# Fitting a two-helix minibinder to a Chitinophagaceae transporter

A methionine sits at the heart of this site, on a helix of a Chitinophagaceae transporter, with an arginine one turn away and a lysine-rich loop alongside. The binder is a 76-residue pair of helices. All structures and outcomes here are computed, and no binding has been measured.

Target: MTIKKLIPVLMITGAIAMTMPSCKSKVADTDVKAKVEAVMIPGVTVDVKDGVVTLNGAVTSDADKASAEAAVKALDEKSGVKSVVNNITVAAPAPPPPASVTTTLDAATQQKVNDGLKDIKGVTVTYTVDPATNKDKAVVSGEVTKADRVKIMQILASAKVKSDVSNLKDKK

Starting binder: SNAAAIAATARDMREYKEAFTENSESSLRVDYKQRLEDGEESPAEVDRYIASLRRDFDRALANQMKKYQDKIDALQ

Co-folded model of the target and the binder:
């Protein structure tokens, strides 16, 4: 292998300058791949062989597919890109973002709970959707006293919020 | 109208009771397990603490149910 290029006996005669391959010959495929990956969007796999960049994978829009190809083509020839094969597939239009794992609980209700809990030190609340019931849920965490635990239950019930108190620990 | 206000208050009363009861029972179970696992208290001490917490939960719920009932009575 080496060797097949090594000497391009040519060392002897790098002077055989006219034998100098086109200037694209020395960029290693790994270097080309690194440069392409630096400009590539998520979801696209880059394979490089002999300066031929093959883009595989799936994107969510035609615009993303075109951008990925354009990004590779924008690299100049000194980067070692000889050609681009765009094998990216466009997935069917993405379904609307997955039903948000974030809660649909309105901001006023969240504020009511947050305002009630502001006087209780050491408690944190996070709002999410219970995947089993598809209903909004407040996850309450921290360390609280017995009296504060009762207040928290009152606040959550007043806001009519289902809660997860499994991480709510007793303080001293 | 008063009839609509009574119905809304009764709904709030039921929803409060349901949410409070569910959350407090879950809290009692979690707290009971945590205290037993910690091993800092004897089982009898843990039972006494949990019974006290349950009494506090029951009192808090009863007080709020009375407030709802008084509101309904005032609207009739």

Each mutant is compared with the baseline, the best design so far. Changes are always in the binder, and residues numbered above 140 belong to the target.

## 1. Ser24Met + Val30Thr

Ser24Met + Val30Thr ranks level with the starting design, which remains the baseline. On the binder's first helix, Met24 only grazes Met153, as serine did. Thr30, similar in shape to valine, keeps the contact with Ser166 in the target loop.

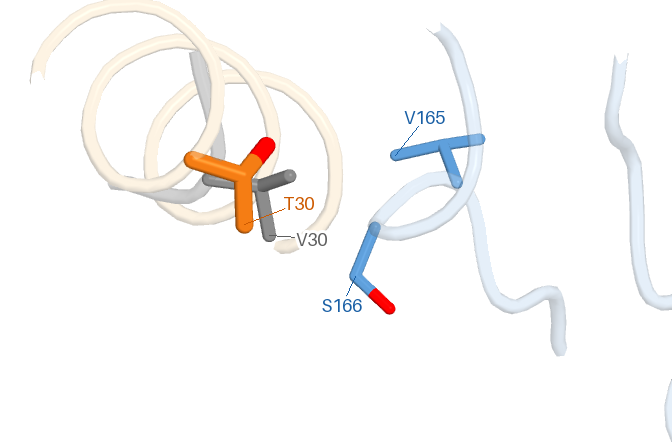
Val30Thr beside Val165 and Ser166, with the old side chain gray, the new one orange and target residues blue. These views use one predicted model apiece and draw its polar contacts as dashes; the text follows the consensus of the predictions, so the two can differ.

## 2. Tyr16Phe + Asn23Asp + Ser27Thr + Val30Thr

The calculation disfavors Tyr16Phe + Asn23Asp + Ser27Thr + Val30Thr. Phe16 still rests on Ala157 and Ser158, adding Gln154, while Asp23 and Thr30 preserve their predecessors' contacts. Thr27, however, loses serine's hydrogen bond to Arg149, and binder Phe57 slips off that arginine. These losses are plausible causes, though no change is isolated.

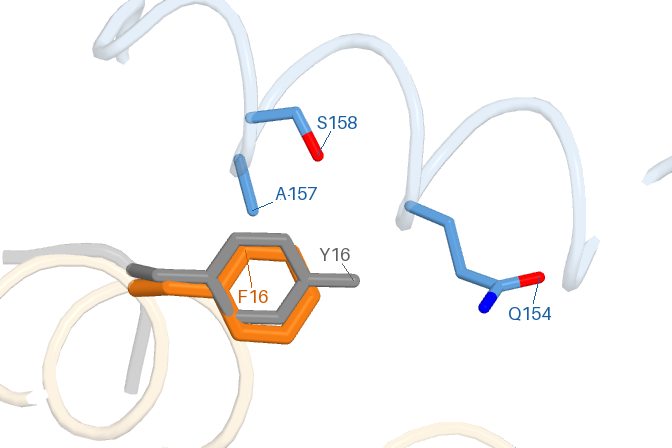
Tyr16Phe with target Gln154, Ala157 and Ser158.

## 3. Phe20Thr + Glu22Tyr + Val30His + Leu53Trp

Phe20Thr + Glu22Tyr + Val30His + Leu53Trp ranks far lower. The mutant cannot be placed reliably, so only the old contacts offer clues. It gives up the ring covering Met153, Gln154 and Ala157 and the salt bridge from Glu22 to Lys162. It also puts larger groups where Val30 met Ser166 and Leu53 met Lys146 and Arg149.

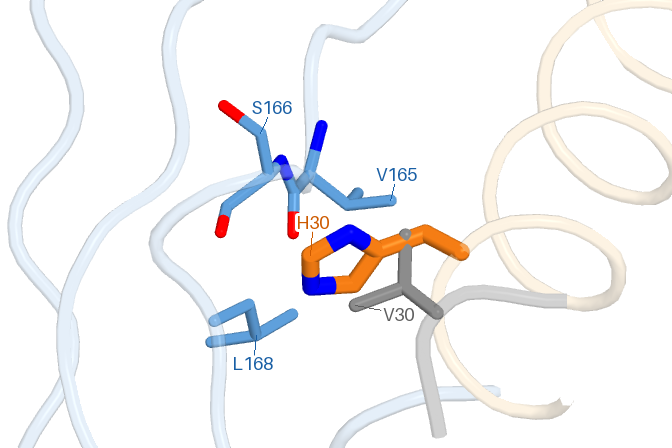
Val30His near target Val165, Ser166 and Leu168.

## 4. Ser26Glu + Asp31Ser

Ser26Glu + Asp31Ser is favored by the calculation and becomes the baseline. Asp31 formed a salt bridge with Arg149 but also sat near the negative Asp170. Ser31 gives up the bridge and hydrogen-bonds to Asp170, presumably relieving repulsion. Glu26 lies along Val165 and Ser166, where serine only brushed the valine, and binder Ser27 gains packing on Met153. Either change could supply the benefit.

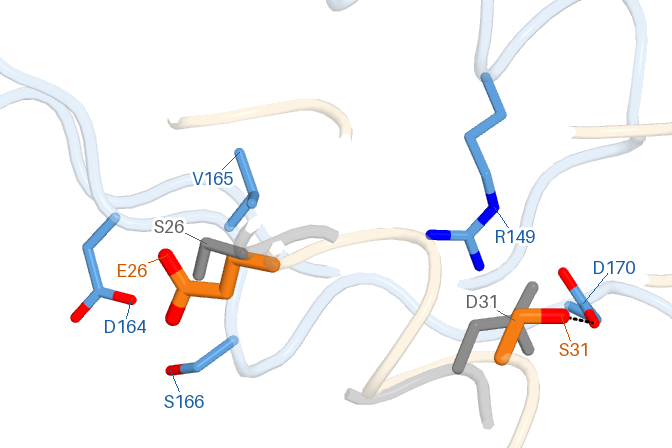
Asp31Ser and Ser26Glu with target Arg149, Asp164, Val165, Ser166 and Asp170.

## 5. Leu53Tyr + Ala60Lys

Leu53Tyr + Ala60Lys is expected to hurt. On the second helix, Tyr53 retains leucine's packing and adds hydrogen bonds to Arg149 and Asp170, while Lys60 extends from Gln154 to Val150. But binder Tyr49 leaves Lys146, suggesting that the extra bulk disturbs how this helix sits.

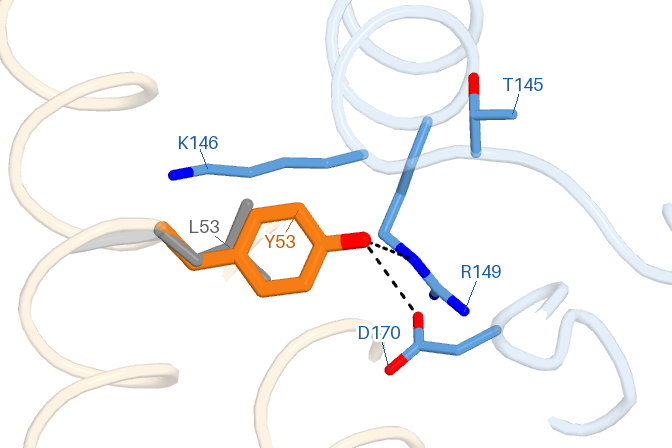
Leu53Tyr near target Thr145, Lys146, Arg149 and Asp170, with the old binder laid onto the new pose.

## 6. Glu26Val + Ser27Asp

Glu26Val + Ser27Asp ranks below the baseline. Val26 keeps Val165 but loses Ser166. Asp27 replaces the hydrogen bond to Arg149 with a salt bridge, and the bond to Asp170 passes from binder Ser31 to Tyr49. A carboxylate pressed against the nonpolar Met153 and Val165 may cost more in shed water than the bridge repays.

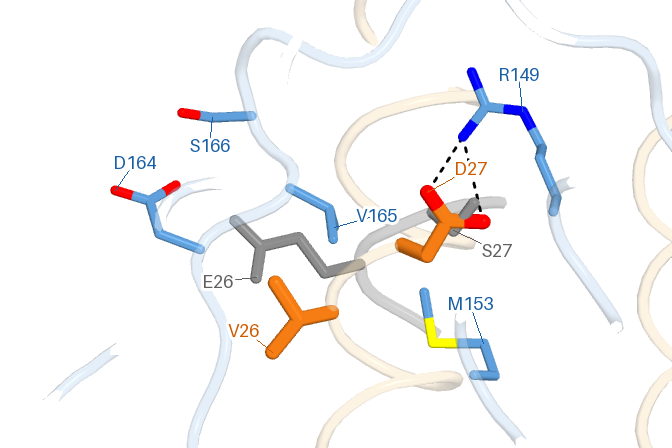
Ser27Asp and Glu26Val with target Arg149, Met153, Asp164, Val165 and Ser166.

## 7. Glu15Pro + Ser52Lys

The calculation strongly disfavors Glu15Pro + Ser52Lys, and finds no trustworthy binding arrangement. Glu15 only skimmed Lys160 in the baseline, but proline there could distort the first helix. Ser52 hydrogen-bonded to Lys146, which a second lysine might repel. Either could be responsible.

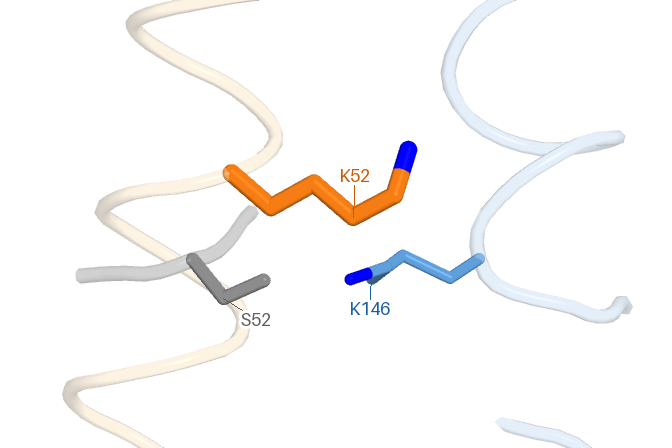
Ser52Lys beside target Lys146, with the mutant laid onto the earlier design's pose.

## 8. Ser27Phe + Arg35Lys

Ser27Phe + Arg35Lys is predicted to destabilize the complex considerably. Lys35 preserves the salt bridge to Asp170. Phe27 loses the hydrogen bond to Arg149 and reaches as far as Val144, Leu168 and Asp170. Around it, binder Ser31 and Gln34 lose loop contacts and Tyr49 shifts from Lys146 to Arg149 and Asp170, as though the ring needs more room than there is.

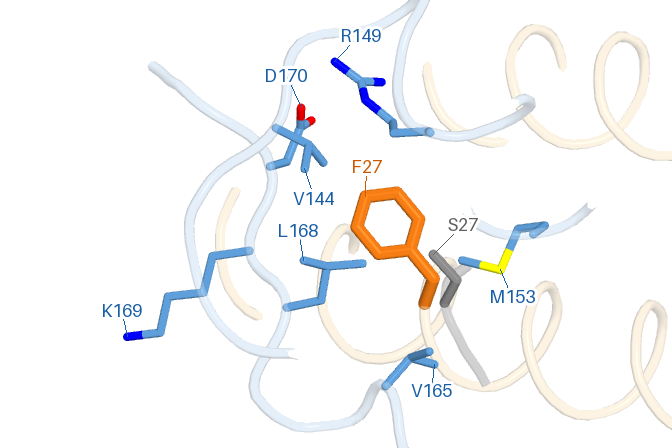
Ser27Phe among target Val144, Arg149, Met153, Val165 and Leu168 to Asp170.

## 9. Ala19Asn + Phe57Gln

Ala19Asn + Phe57Gln leaves the ranking essentially unchanged, so the baseline stays. Asn19 keeps Ala157 and adds a hydrogen bond to the Val161 backbone. Gln57 largely surrenders phenylalanine's packing on Arg149, Val150 and Met153. A gain and a loss may cancel, or neither may matter much.

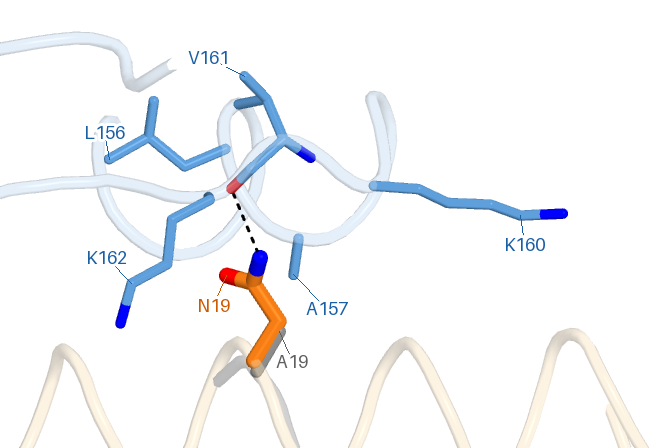
Ala19Asn with target Leu156, Ala157, Lys160, Val161 and Lys162.

## 10. Ser27Val + Tyr49Arg

Ser27Val + Tyr49Arg is expected to hurt badly. Val27 fits against Arg149, Met153 and Val165 but has no hydroxyl to bond with the arginine. Arg49 makes no lasting contact where tyrosine leaned on Lys146, perhaps because like charges repel. Binder Leu53 also leaves Arg149, and new hydrogen bonds from Asn23 and Glu26 to the loop apparently cannot compensate.

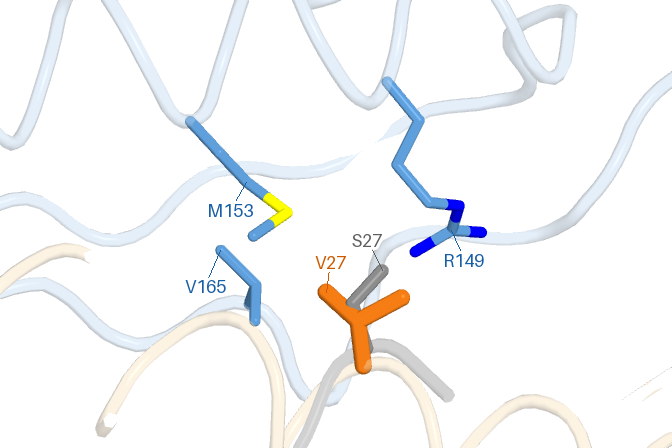
Ser27Val with target Arg149, Met153 and Val165.

## 11. Tyr16Phe + Met65Lys

Tyr16Phe + Met65Lys ranks lower. Phe16 covers Ala157 and Ser158 as tyrosine did, and neither residue at position 65 holds on to the target. Binder Ser27 loses Met153 and the loop contacts shuffle, but nothing clearly explains the drop.

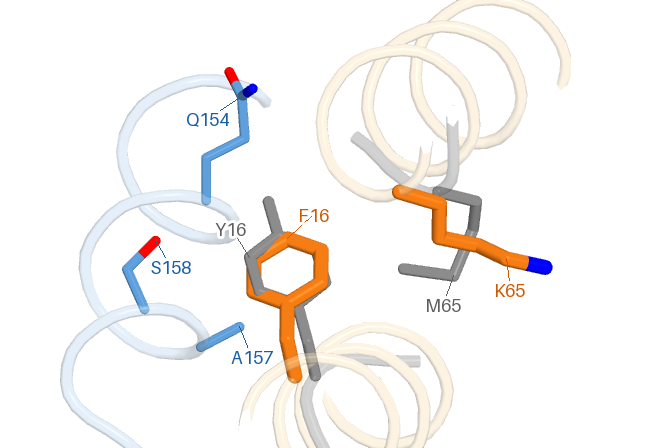
Tyr16Phe against target Gln154, Ala157 and Ser158.

## 12. Phe20Tyr + Glu40Arg

The calculation is about indifferent to Phe20Tyr + Glu40Arg, and the pair is not kept. Tyr20 covers the same Met153, Gln154 and Ala157 patch, so an added hydroxyl seems tolerated. In the binder's connecting loop, Arg40 brings a like charge near Lys172, which glutamate scarcely reached, without an evident net penalty.

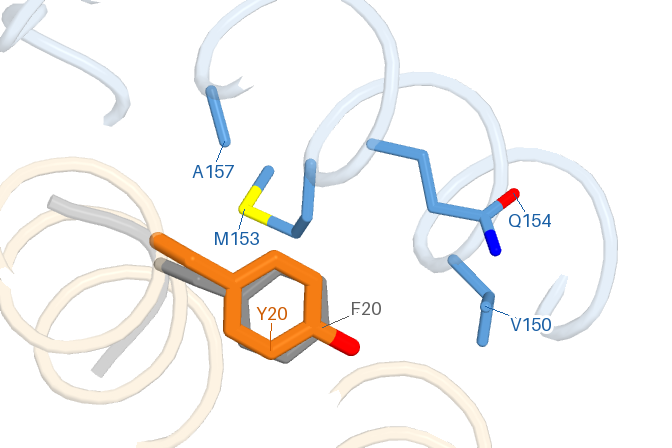
Phe20Tyr over target Val150, Met153, Gln154 and Ala157.

## 13. Asn23Asp + Ser27Asp + Glu40Lys + Ala60Glu

Asn23Asp + Ser27Asp + Glu40Lys + Ala60Glu is disfavored by the calculation. Asp23 turns light contacts into a salt bridge with Lys162 and hydrogen bonds to Ser163, while Asp27 again pairs with Arg149. Glu60 adds Val150, and Lys40 stays clear of the target. Yet binder Ser31 switches from Asp170 to Arg149, and Gln34 releases Lys169 and Asp170. The new ion pairs may come at the expense of this end of the loop.

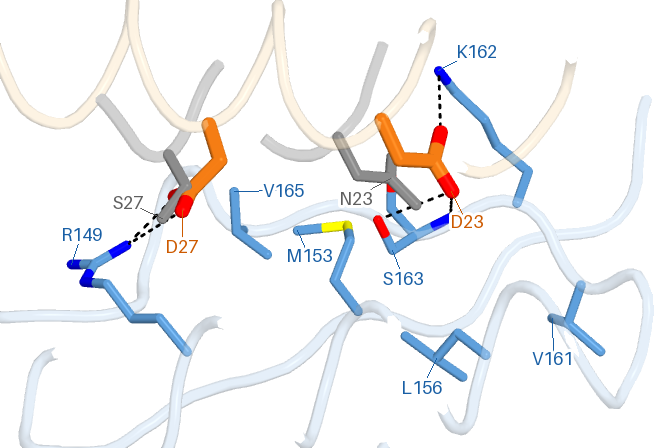
Asn23Asp and Ser27Asp with target Arg149, Met153, Leu156, Lys162, Ser163 and Val165.

## 14. Asp12Trp + Glu22Gln + Ser24Val + Glu26Val

Asp12Trp + Glu22Gln + Ser24Val + Glu26Val ranks alongside the baseline without replacing it. Trp12 trades a salt bridge with Lys160 for packing, and positions 22 and 24 lose only glancing contacts. Val26 now reaches both Val165 and Ser166, suggesting that glutamate's charge is dispensable and shifting suspicion for mutant 6 toward Asp27.

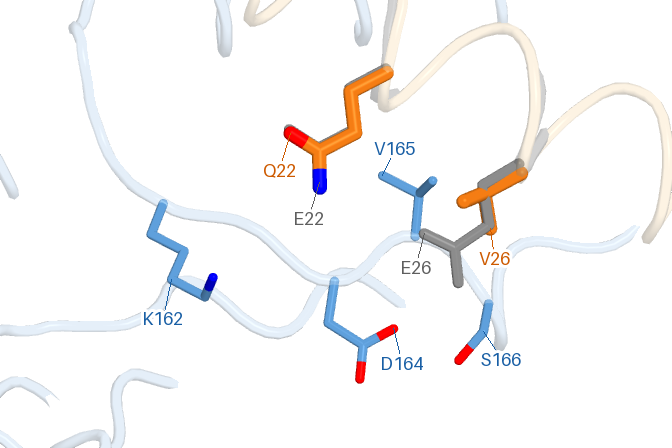
Glu26Val and Glu22Gln with target Lys162, Asp164, Val165 and Ser166.

## 15. Asn2Ser + Ala19Phe + Tyr32Arg + Gln64Lys

Asn2Ser + Ala19Phe + Tyr32Arg + Gln64Lys is predicted to stabilize the complex and becomes the baseline. Alanine met only Ala157, whereas Phe19 also spreads over Lys160, Val161 and Lys162, whose hydrocarbon portions suit a ring. Binder Asn23 gains Met153 and a hydrogen bond to the Val161 backbone, though Glu26 loses Ser166. Only position 19 of the four engages the target, but indirect effects of the others cannot be excluded.

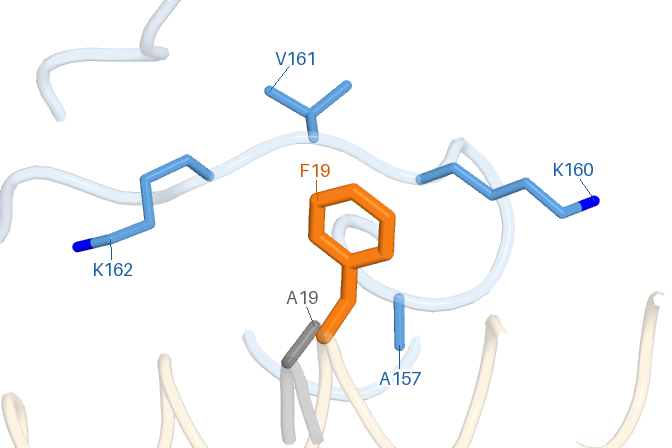
Ala19Phe with target Ala157, Lys160, Val161 and Lys162.

## 16. Ser27Arg + Glu40Gln

Ser27Arg + Glu40Gln falls far down the ranking. Arg27 hydrogen-bonds to the backbone of Val165 and Leu168, but places a positive charge beside Arg149, serine's former partner. Binder Asn23 loses its hold on Met153, Val161 and Lys162, and Gln40 forfeits the salt bridge that glutamate makes with Lys172 in this baseline. Crowding and unfavorable charge probably both contribute.

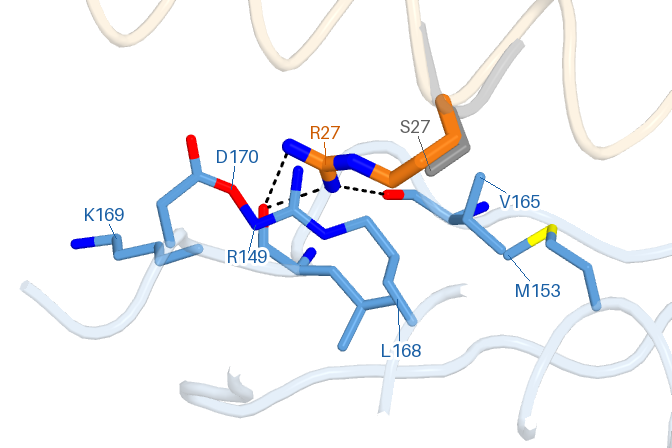
Ser27Arg among target Arg149, Met153, Val165 and Leu168 to Asp170.

## What the predictions favor

The best design is mutant 15, carrying Asn2Ser + Ala19Phe + Ser26Glu + Asp31Ser + Tyr32Arg + Gln64Lys. It ranks far above the start, with a confidently predicted interface.

Final binder: SSAAAIAATARDMREYKEFFTENSEESLRVSRKQRLEDGEESPAEVDRYIASLRRDFDRALANKMKKYQDKIDALQ

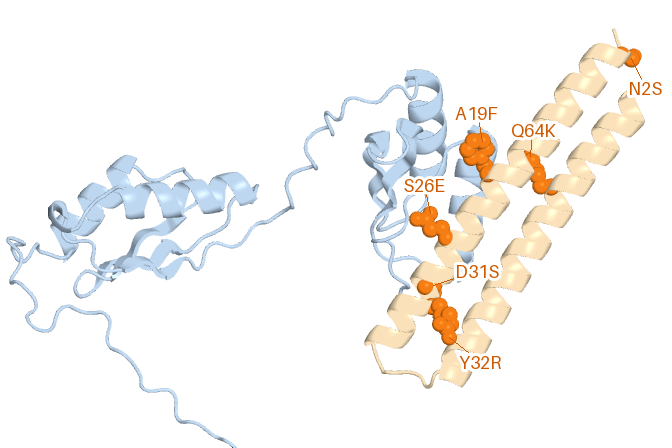
The final complex, with the target pale blue, the binder pale orange and side chains that differ from the start as orange spheres.

Since changes always came in groups, preferences at single positions are inferences. The predictions favor aromatic cover for the target helix and the start of its loop: Tyr16 on Ala157 and Ser158, Phe19 on Ala157 and Lys160 to Lys162, and phenylalanine or tyrosine at 20 on Met153. Phe57 completes the patch but may be more replaceable.

Near Arg149 and Asp170, they favor small, neutral hydrogen-bonding side chains, namely serines at 27 and 31. Every mutant replacing Ser27 ranks lower, whether with threonine, valine, aspartate, phenylalanine or arginine. Along the loop, Asn23 supplies hydrogen bonds, position 26 needs enough side chain to reach Val165, and a positive residue at 35 pairs with Asp170. On the second helix, Tyr49, Ser52, Leu53 and Asp56 surround Lys146.

The calculations argue against extra bulk at 27 or 53, positive charge facing Lys146 or Arg149, and proline within the first helix. Above all, they disfavor new contacts, even salt bridges, that displace the ones already holding the target's loop.